The binder covers a mostly helical patch near the C-terminal end of ECF RNA polymerase sigma factor SigW from Planctomycetota. On this surface, a phenylalanine and a leucine lie among charged side chains, most of them positive. The binder is an 88-residue miniprotein that meets the patch with its second and third helices and neighbouring loops. All structures here are computer models, and the effects on binding are predicted by evaluating their interfaces, not measured.

Target sequence: MTQVSEREIISQIKKGNQAALGSLLKSQQTRLFNVCLRMVGNRDDAAEVTQETFLKVIANISKYRGDAKLTTWMTRIAINQSISFLRKRKYRLVVSLDEPRGTSGGGSGYDDQATALRAQIADDREPGPELSVEKKEMLGKLQEAMGDLEEEFRAILILRDIEQMEYKQIADVLHLPQGTVKSRLFRARLALREAMQKRCSDEKSDRGAMSGAAGQGEVQHD

Starting binder: DEDEVDEDDLEELMRGARRLLAKYQEKMNDDKKVERAESKVEEMLEAVRESGLKLTKKELKSILEQIEEVLEDVLEDDDEDEDEDEDE

Predicted complex (target, then binder):
Amino acid sequence: MTQVSEREIISQIKKGNQAALGSLLKSQQTRLFNVCLRMVGNRDDAAEVTQETFLKVIANISKYRGDAKLTTWMTRIAINQSISFLRKRKYRLVVSLDEPRGTSGGGSGYDDQATALRAQIADDREPGPELSVEKKEMLGKLQEAMGDLEEEFRAILILRDIEQMEYKQIADVLHLPQGTVKSRLFRARLALREAMQKRCSDEKSDRGAMSGAAGQGEVQHD
Amino acid sequence: DEDEVDEDDLEELMRGARRLLAKYQEKMNDDKKVERAESKVEEMLEAVRESGLKLTKKELKSILEQIEEVLEDVLEDDDEDEDEDEDE
């Protein structure tokens, strides 16, 4: 999306053009879902956080002033919603004191055709050719190791090492002084490496009898 | 095998990092930059010491390069109204 195209889309959205807003959200859906998924670690939570992210974008797009690129601004919202979700999940039991009084009494449950929105966002995983079993297992271990990290470390790794954002954009998204981004990224990468090493060591201990085969570490490190 | 580091290599890394810190602090013109440089380098070194990782010599060399990049950023940083202390 070019800068000229971005300005025009935003102008149409501010004039109340709902189709332009819908097209923007649709164009960003997969990327923002993947950001949320990597932050929160499972698809159902990621779908929820992505939906909340879109609601925040809708509510605040009229206030967007162009200080950062639109995609950076939306990514900031996604990261913030993910961190908020993680903190609620980690630190407190959510008690539903003021549940909305939906008209839930008496319904048969079959009137949800509009809610058959197929919030099975889980079906959005149609990658290309199937990954090997070994590659799928490695990706799972990486995601688990990412889950061992503090949210701030996880966020900066996602932004830099996966989304390939420039350091200045990362500083903007995370509200960091520009001179802090590299040192935080260094610490985050070290923490990820430590988490990966611990998981590999624990797995070898669990597999004690299984490792008799090709894995002897004879020499050939080249 | 030859990629693994020993205790002498780790101590040399720590000394090199402190030498870099002192070198860059001499170029800094205000006490806030001096303090930030020290804090950031100490955080990075502490992370290495606490990691318990088996780092390679190549990775230790990369750590020194990253420390220098951080010091360059602190030296060139112009604006710091928010000296946020949420970092360790």
């Amino acid at each position: 999306m070019t800068q000229v195209s971005e300005r025009e889309i935003i102008s149409q959205i501010k004039k109340g053009n709902q189709a332009a807003l819908g097209s923007l959200l649709k164009s960003q859906q997969t990327r923002l879902f993947n950001v949320c998924l990597r932050m929160v670690g499972n698809r159902d939570d990621a779908a929820e956080v992505t939906q909340e992210t879109f609601l925040k974008v809708i509510a605040n797009i009229s206030k967007y002033r162009g200080d950062a690129k639109l995609t950076t601004w939306m990514t900031r919202i996604a990261i913030n919603q993910s961190i908020s979700f993680l903190r609620k999940r980690k630190y407190r039991l959510v008690v539903s004191l003021d549940e909305p009084r939906g008209t839930s009494g008496g319904g048969s449950g079959y009137d949800d055709q509009a809610t058959a929105l197929r919030a099975q966002i889980a079906d959005d995983r149609e990658p290309g050719p199937e990954l090997s079993v070994e590659k799928k297992e490695m990706l799972g271990k990486l995601q688990e190791a990412m889950g061992d990290l503090e949210e701030e470390f996880r966020a900066i790794l996602i932004l830099r090492d996966i989304e390939q954002m420039e350091y200045k954009q990362i500083a903007d998204v995370l509200h960091l002084p520009q001179g802090t981004v590299k040192s935080r990224l260094f610490r985050a990468r070290l923490a990820l490496r430590e988490a990966m090493q611990k998981r590999c060591s624990d797995e070898k201990s669990d597999r004690g009898a299984m490792s008799g085969a090709a894995g002897q570490g004879e020499v050939q490190h080249d | 095998d030859e990629d693994e580091v020993d205790e002498d290599d780790l101590e040399e890394l720590m000394r090199g990092a402190r030498r870099l810190l002192a070198k860059y602090q001499e170029k800094m013109n205000d006490d806030k930059k001096v303090e930030r440089a020290e804090s950031k380098v100490e955080e990075m070194l502490e992370a290495v010491r606490e990691s318990g990782l088996k780092l390679t010599k190549k990775e230790l060399k990369s750590i020194l390069e990253q420390i220098e990049e951080v010091l360059e950023d602190v030296l060139e940083d112009d604006d710091e109204d928010e000296d946020e202390d949420e970092d360790e």

Each candidate is made from, and compared with, the best design so far, called the parent.

What does Lys54Tyr do in the loop between the binder's second and third helices? Lys54 hydrogen-bonds through its backbone to target Arg193. The mutation is predicted to be harmful, and the candidate cannot be placed reliably on the target. Tyrosine offers the same backbone groups, so that bond does not explain the result.

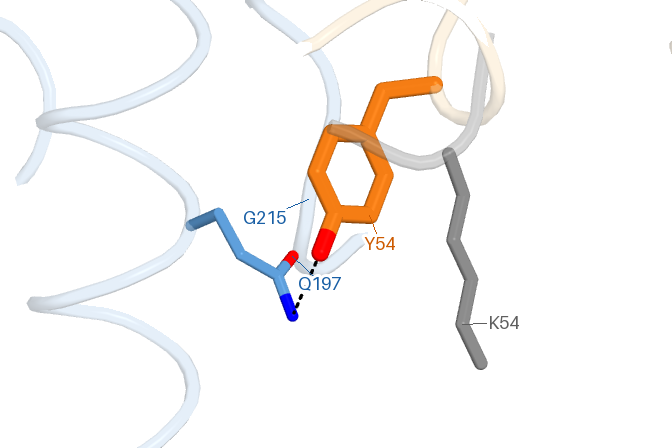
Lys54Tyr is shown with target Gln197 and Gly215, with the old side chain in gray, the new one in orange and target residues in blue. Throughout, dashed lines are the polar contacts of just the one model drawn; the text goes by what most predictions agree on, which may be fewer bonds.

How does Asp87Glu fare in the binder's acidic tail? Asp87 has no lasting contact with the target. The swap is predicted to be harmless but brings no gain, so the parent stays. Glutamate keeps the charge and is just as unengaged.

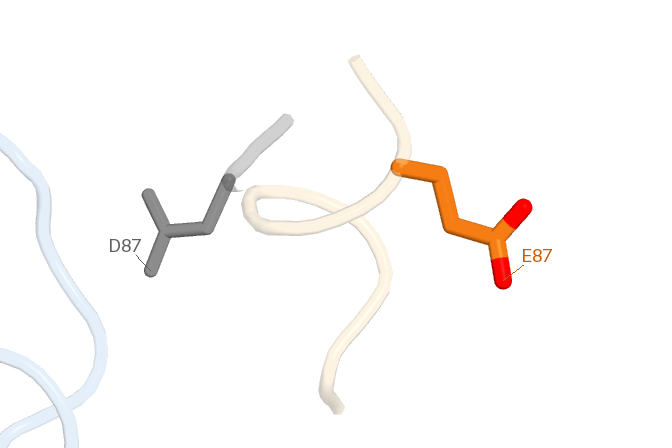
Asp87Glu is shown, with no target residue near enough to draw.

What follows from Glu50Lys, at the end of the binder's second helix? Glu50 only grazes target Glu194. This charge reversal is predicted to be helpful, and the candidate becomes the parent. Lys50 also just brushes Glu194, while binder Lys40 now rests against target Thr180. Relief of repulsion between the glutamates may contribute, though so faint a contact is weak evidence.

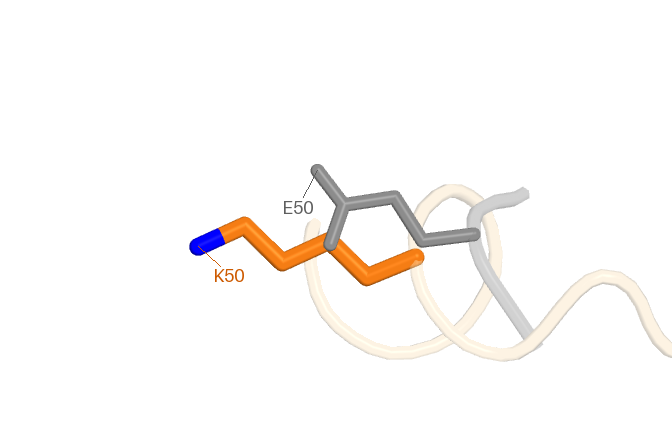
Glu50Lys is shown without target residues, as none is close enough.

What about Asp73Glu + Asp81Tyr? Asp73, in the third helix, lies against target Lys182 and forms a salt bridge with it, while Asp81 in the tail skims target Pro177. Together they are predicted to be harmful. Glu73 touches target Gly179 and Lys182 but loses the salt bridge, Tyr81 finds no stable partner, and binder Lys40 no longer rests on Thr180. The longer acid may misplace its charge, but neither mutation can be blamed separately.

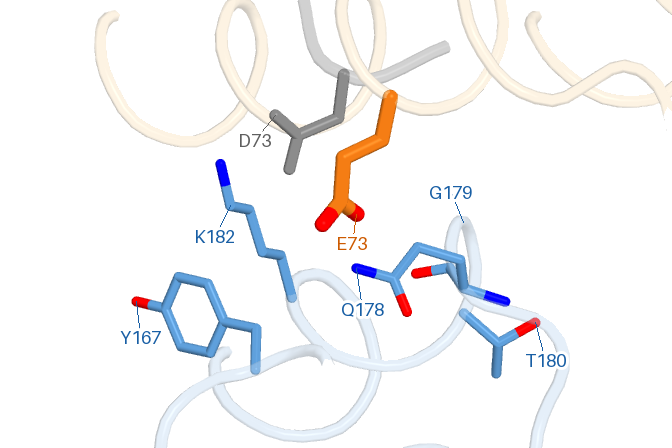
Asp73Glu is shown with target Tyr167, Gln178, Gly179, Thr180 and Lys182.

What happens with Asp81Phe alone? The aspartate makes only glancing contact with target Pro177. Phenylalanine is predicted to be helpful and is carried forward. Its ring settles against Pro177, and the binder shifts: Asp77 gains a hydrogen bond to the backbone of target Gln178, while Lys40 loses its bond to Thr180. Aromatic rings pair well with proline, which may explain the gain, although tyrosine made no such contact in the previous candidate.

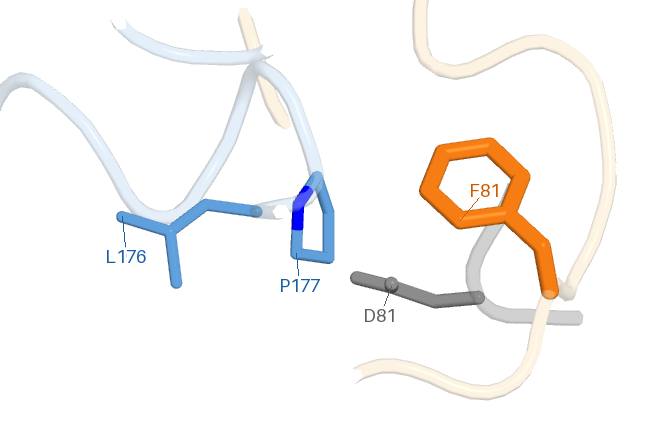
Asp81Phe is shown beside target Leu176 and Pro177.

Where does Val70Thr + Asp77Leu lead? Val70, in the third helix, sits against target Lys182 and Ser183. Asp77, in the loop beyond, touches target Pro177 and hydrogen-bonds to the backbone of Gln178 and Gly179. The pair is predicted to be very harmful, leaving no dependable binding arrangement. Leucine cannot accept those hydrogen bonds, and threonine makes a nonpolar contact more polar. Either could be responsible.

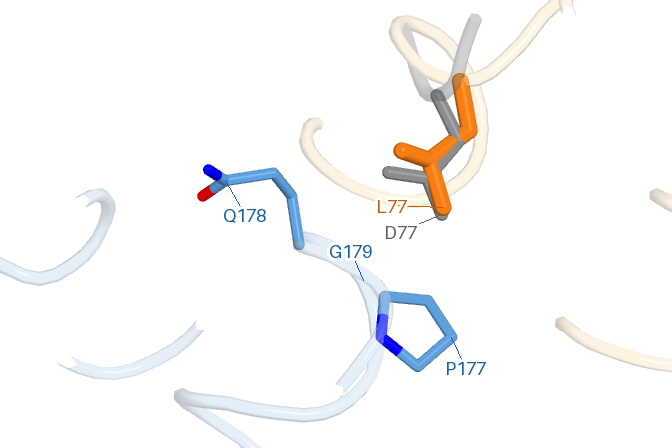
Asp77Leu is shown with target Pro177, Gln178 and Gly179.

What is the effect of Glu59Asp? Glu59, in the third helix, forms a salt bridge with target Arg193. Shortening it is predicted to be harmful in this parent. The bridge survives, but the binder moves, and Asp77 loses its bonds to the target backbone at Gln178 and Gly179 while Lys40 regains its bond to Thr180. The cost may come from this rearrangement more than from the aspartate's own contact.

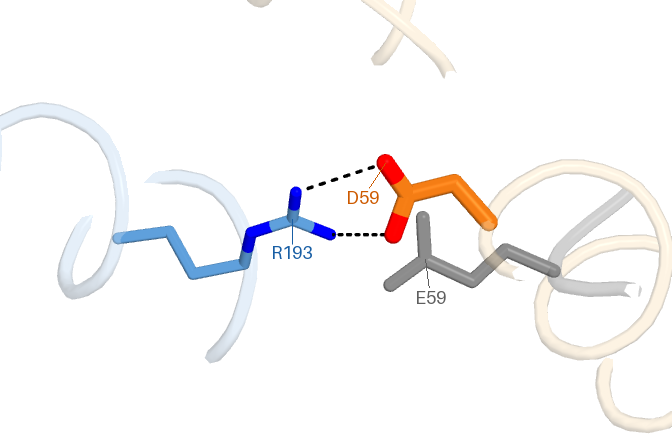
Glu59Asp is shown with target Arg193.

And Glu59Arg? This puts a positive charge in place of the same acid that pairs with target Arg193. Here the mutation is predicted to be severely harmful. The binder docks differently, with Arg59 forming salt bridges to target Glu48 and Glu52 and touching Gln51. Repulsion from Arg193 may help tip this parent away from its original site.

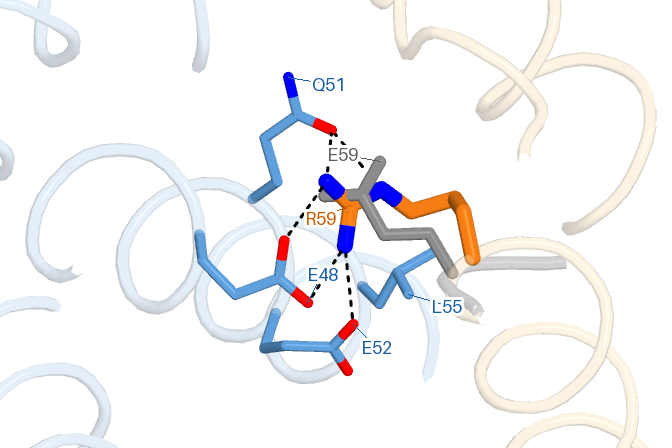
Glu59Arg is shown with target Glu48, Gln51, Glu52 and Leu55.

How does the second helix respond to Glu43Lys? Glu43 lies along target Arg187 and forms a salt bridge with it. The reversal is predicted to be highly harmful, and no trustworthy placement emerges. A likely cause is that lysine replaces an attraction with a repulsion in the middle of the patch.

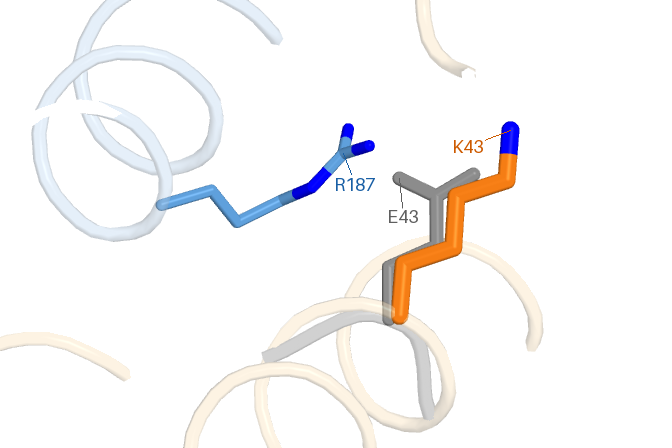
Glu43Lys is shown with target Arg187.

What comes of Lys40Asn + Asp83Val? Lys40, in the second helix, leans on target Thr180 and Ser183, and Asp83 in the tail grazes target Pro177. The combination is predicted to be helpful and gives a new parent. Asn40 keeps the lysine's contacts and hydrogen-bonds to Thr180 and the backbone of Gly179, while Val83 holds no lasting contact. As the binder shifts, its Arg36 meets target Pro177 and its Gly52 backbone bonds to target Glu194. A short, neutral amide plausibly suits this polar spot, though this candidate alone cannot divide the credit.

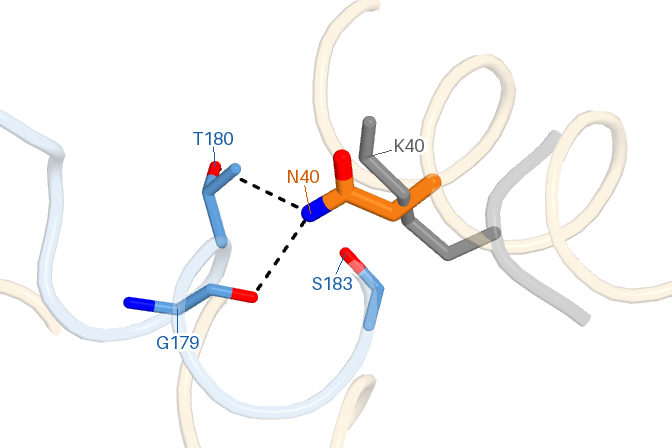
Lys40Asn is shown with target Gly179, Thr180 and Ser183.

What does Glu59Asp do in this parent? Glu59 still pairs with target Arg193. This time the mutation is predicted to be harmless, without improving on the parent. Asp59 keeps the salt bridge, and nothing else is seen to change. The earlier penalty therefore seems to depend on the rest of the binder.

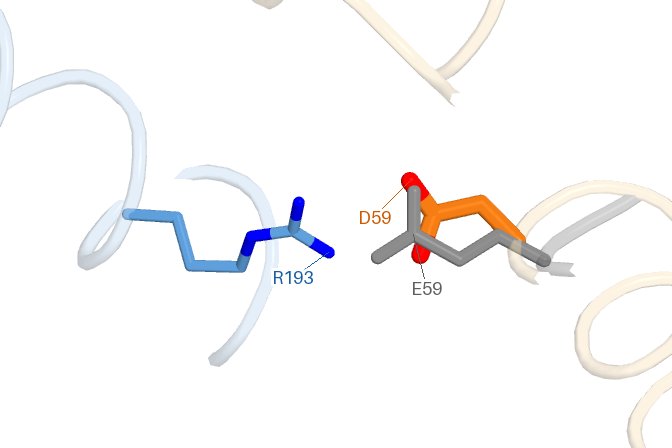
Glu59Asp is shown next to target Arg193.

How does Ile63Thr turn out? Ile63, in the third helix, rests against target Phe186. Threonine is predicted to be harmless, and the parent is retained. It still touches the ring, perhaps because its branched side chain preserves enough nonpolar surface.

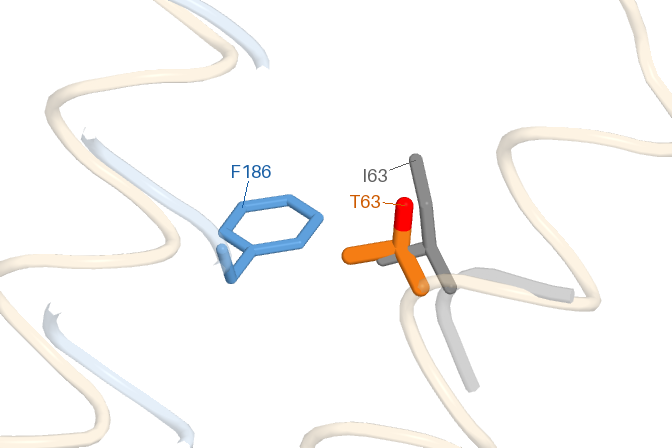
Ile63Thr is shown with target Phe186.

What of Ile63Thr + Gln66Glu? Both original residues contact target Phe186 from the third helix. The pair is predicted to be neutral and is not kept. Thr63 and Glu66 both stay against the ring. Glutamate has nearly the shape of glutamine, which may matter more here than its charge.

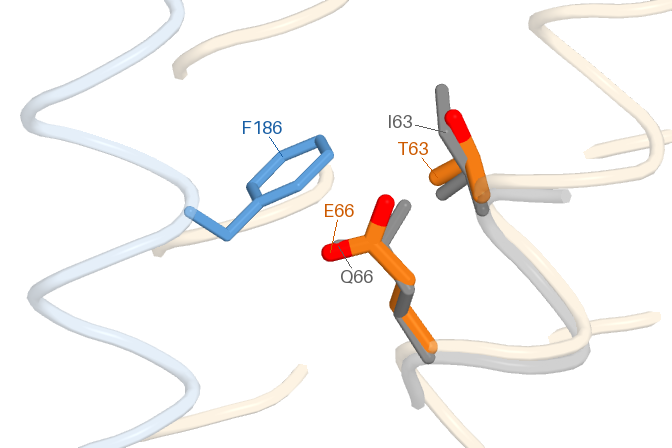
Ile63Thr and Gln66Glu are shown around target Phe186.

What results from Glu59Arg + Glu86Gln? Glu59 forms its salt bridge with target Arg193, and Glu86 in the tail forms one with target Arg65. The candidate is predicted to be harmless overall, with no advantage over the parent. Yet Arg59 sits near the like charge of Arg193, and Gln86 has no stable partner. Binder Ala47 gains contact with target Arg187, while Gly52 loses its bond to Glu194 and Leu53 leaves Gln197. These contacts do not explain the tolerance. The parent containing Asn40 may be more firmly anchored, but the second mutation clouds the comparison.

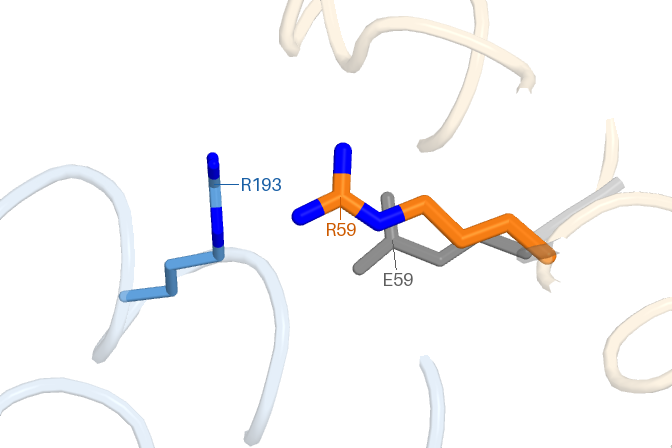
Glu59Arg is shown with target Arg193.

How about Ser39Arg + Ile63Thr? Ser39, in the second helix, makes no consistent target contact, while Ile63 touches target Phe186. The predicted effect is neutral, so the parent stands. Arg39 finds no partner and Thr63 stays on the ring, leaving the interface much as it was.

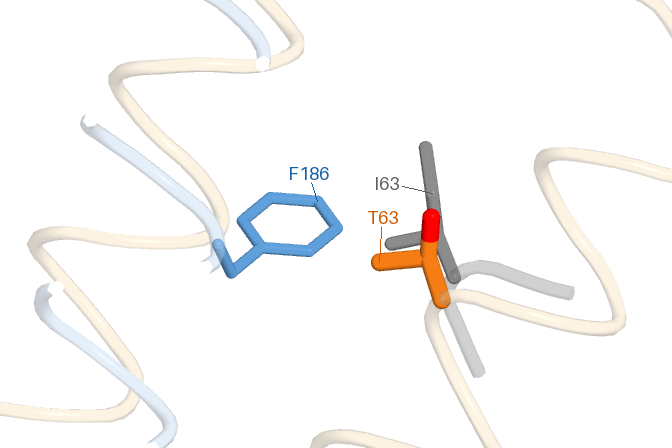
Ile63Thr is shown beside target Phe186.

What happens when Val83Asp restores the original tail residue? Val83 has no lasting hold on the target. Going back is predicted to be harmless, and the parent keeps its valine. Asp83 again just skims target Pro177. Since the valine is dispensable, the earlier gain from Lys40Asn + Asp83Val most likely belongs to Asn40.

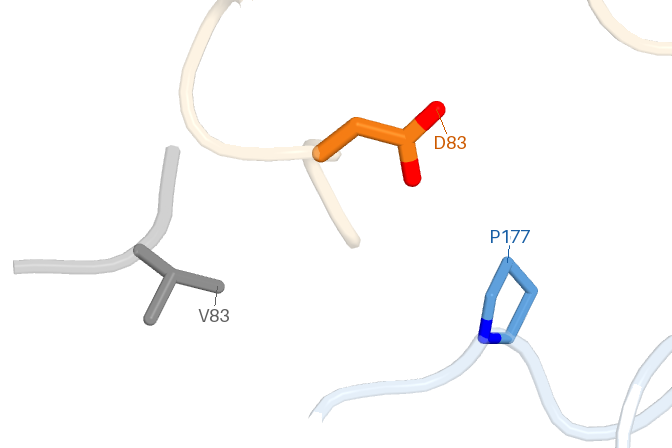
Val83Asp is shown with target Pro177.

What does Ser39Arg do by itself? The serine has no regular partner on the target. Arginine is predicted to be harmless and is not adopted. Even this long side chain stays unengaged, suggesting that the position lies outside the working interface.

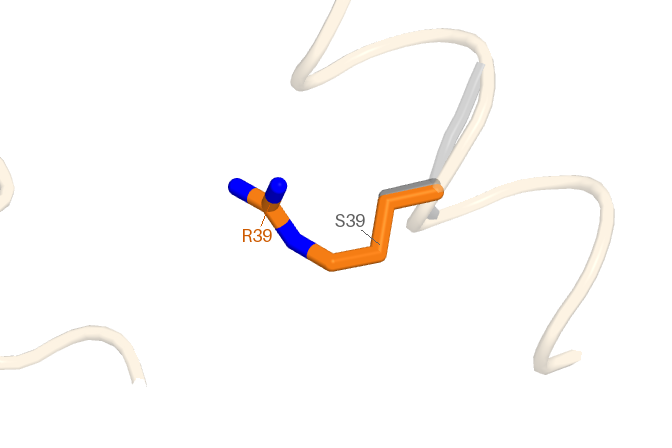
Ser39Arg is shown, with no target residue close enough to include.

The best design overall carries Lys40Asn + Glu50Lys + Asp81Phe + Asp83Val. It is predicted to bind far better than the starting design, and its interface is modelled with confidence.

Final binder: DEDEVDEDDLEELMRGARRLLAKYQEKMNDDKKVERAESNVEEMLEAVRKSGLKLTKKELKSILEQIEEVLEDVLEDDDEFEVEDEDE

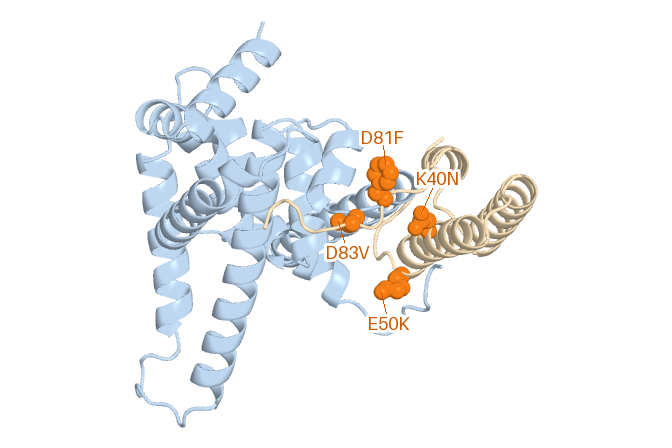
The final complex shows the target in pale blue and the binder in pale orange, with side chains that differ from the start as orange spheres.

The predictions favor a binder that covers the target's nonpolar centre and meets the surrounding positive charges with acids. Binder Met44, Val48, Ile63 and Gln66 surround target Phe186, with threonine tolerated at 63 and, alongside it, glutamate at 66. Binder Leu53 lies across target Leu190, Arg193, Glu194 and Gln197, and Val70 covers Lys182 and Ser183. Among the acids, the clearest case is binder Glu43 opposite target Arg187. Binder Asp73 opposite Lys182 also looks worth keeping, while the requirement for Glu59 opposite Arg193 depends on the parent.

Around target Gly179 and Thr180, the predictions favor short hydrogen-bonding side chains, namely binder Asn40 and Asp77. They also favor lysine over glutamate at binder position 50 and phenylalanine over aspartate at 81, although neither is among the final design's steady contacts. Positions 39, 83 and 87 appear indifferent to the mutations tried. The changes to avoid are lysine at 43, tyrosine at 54, and the pairs Val70Thr + Asp77Leu and Asp73Glu + Asp81Tyr. Arginine at 59 is a risk with no predicted reward.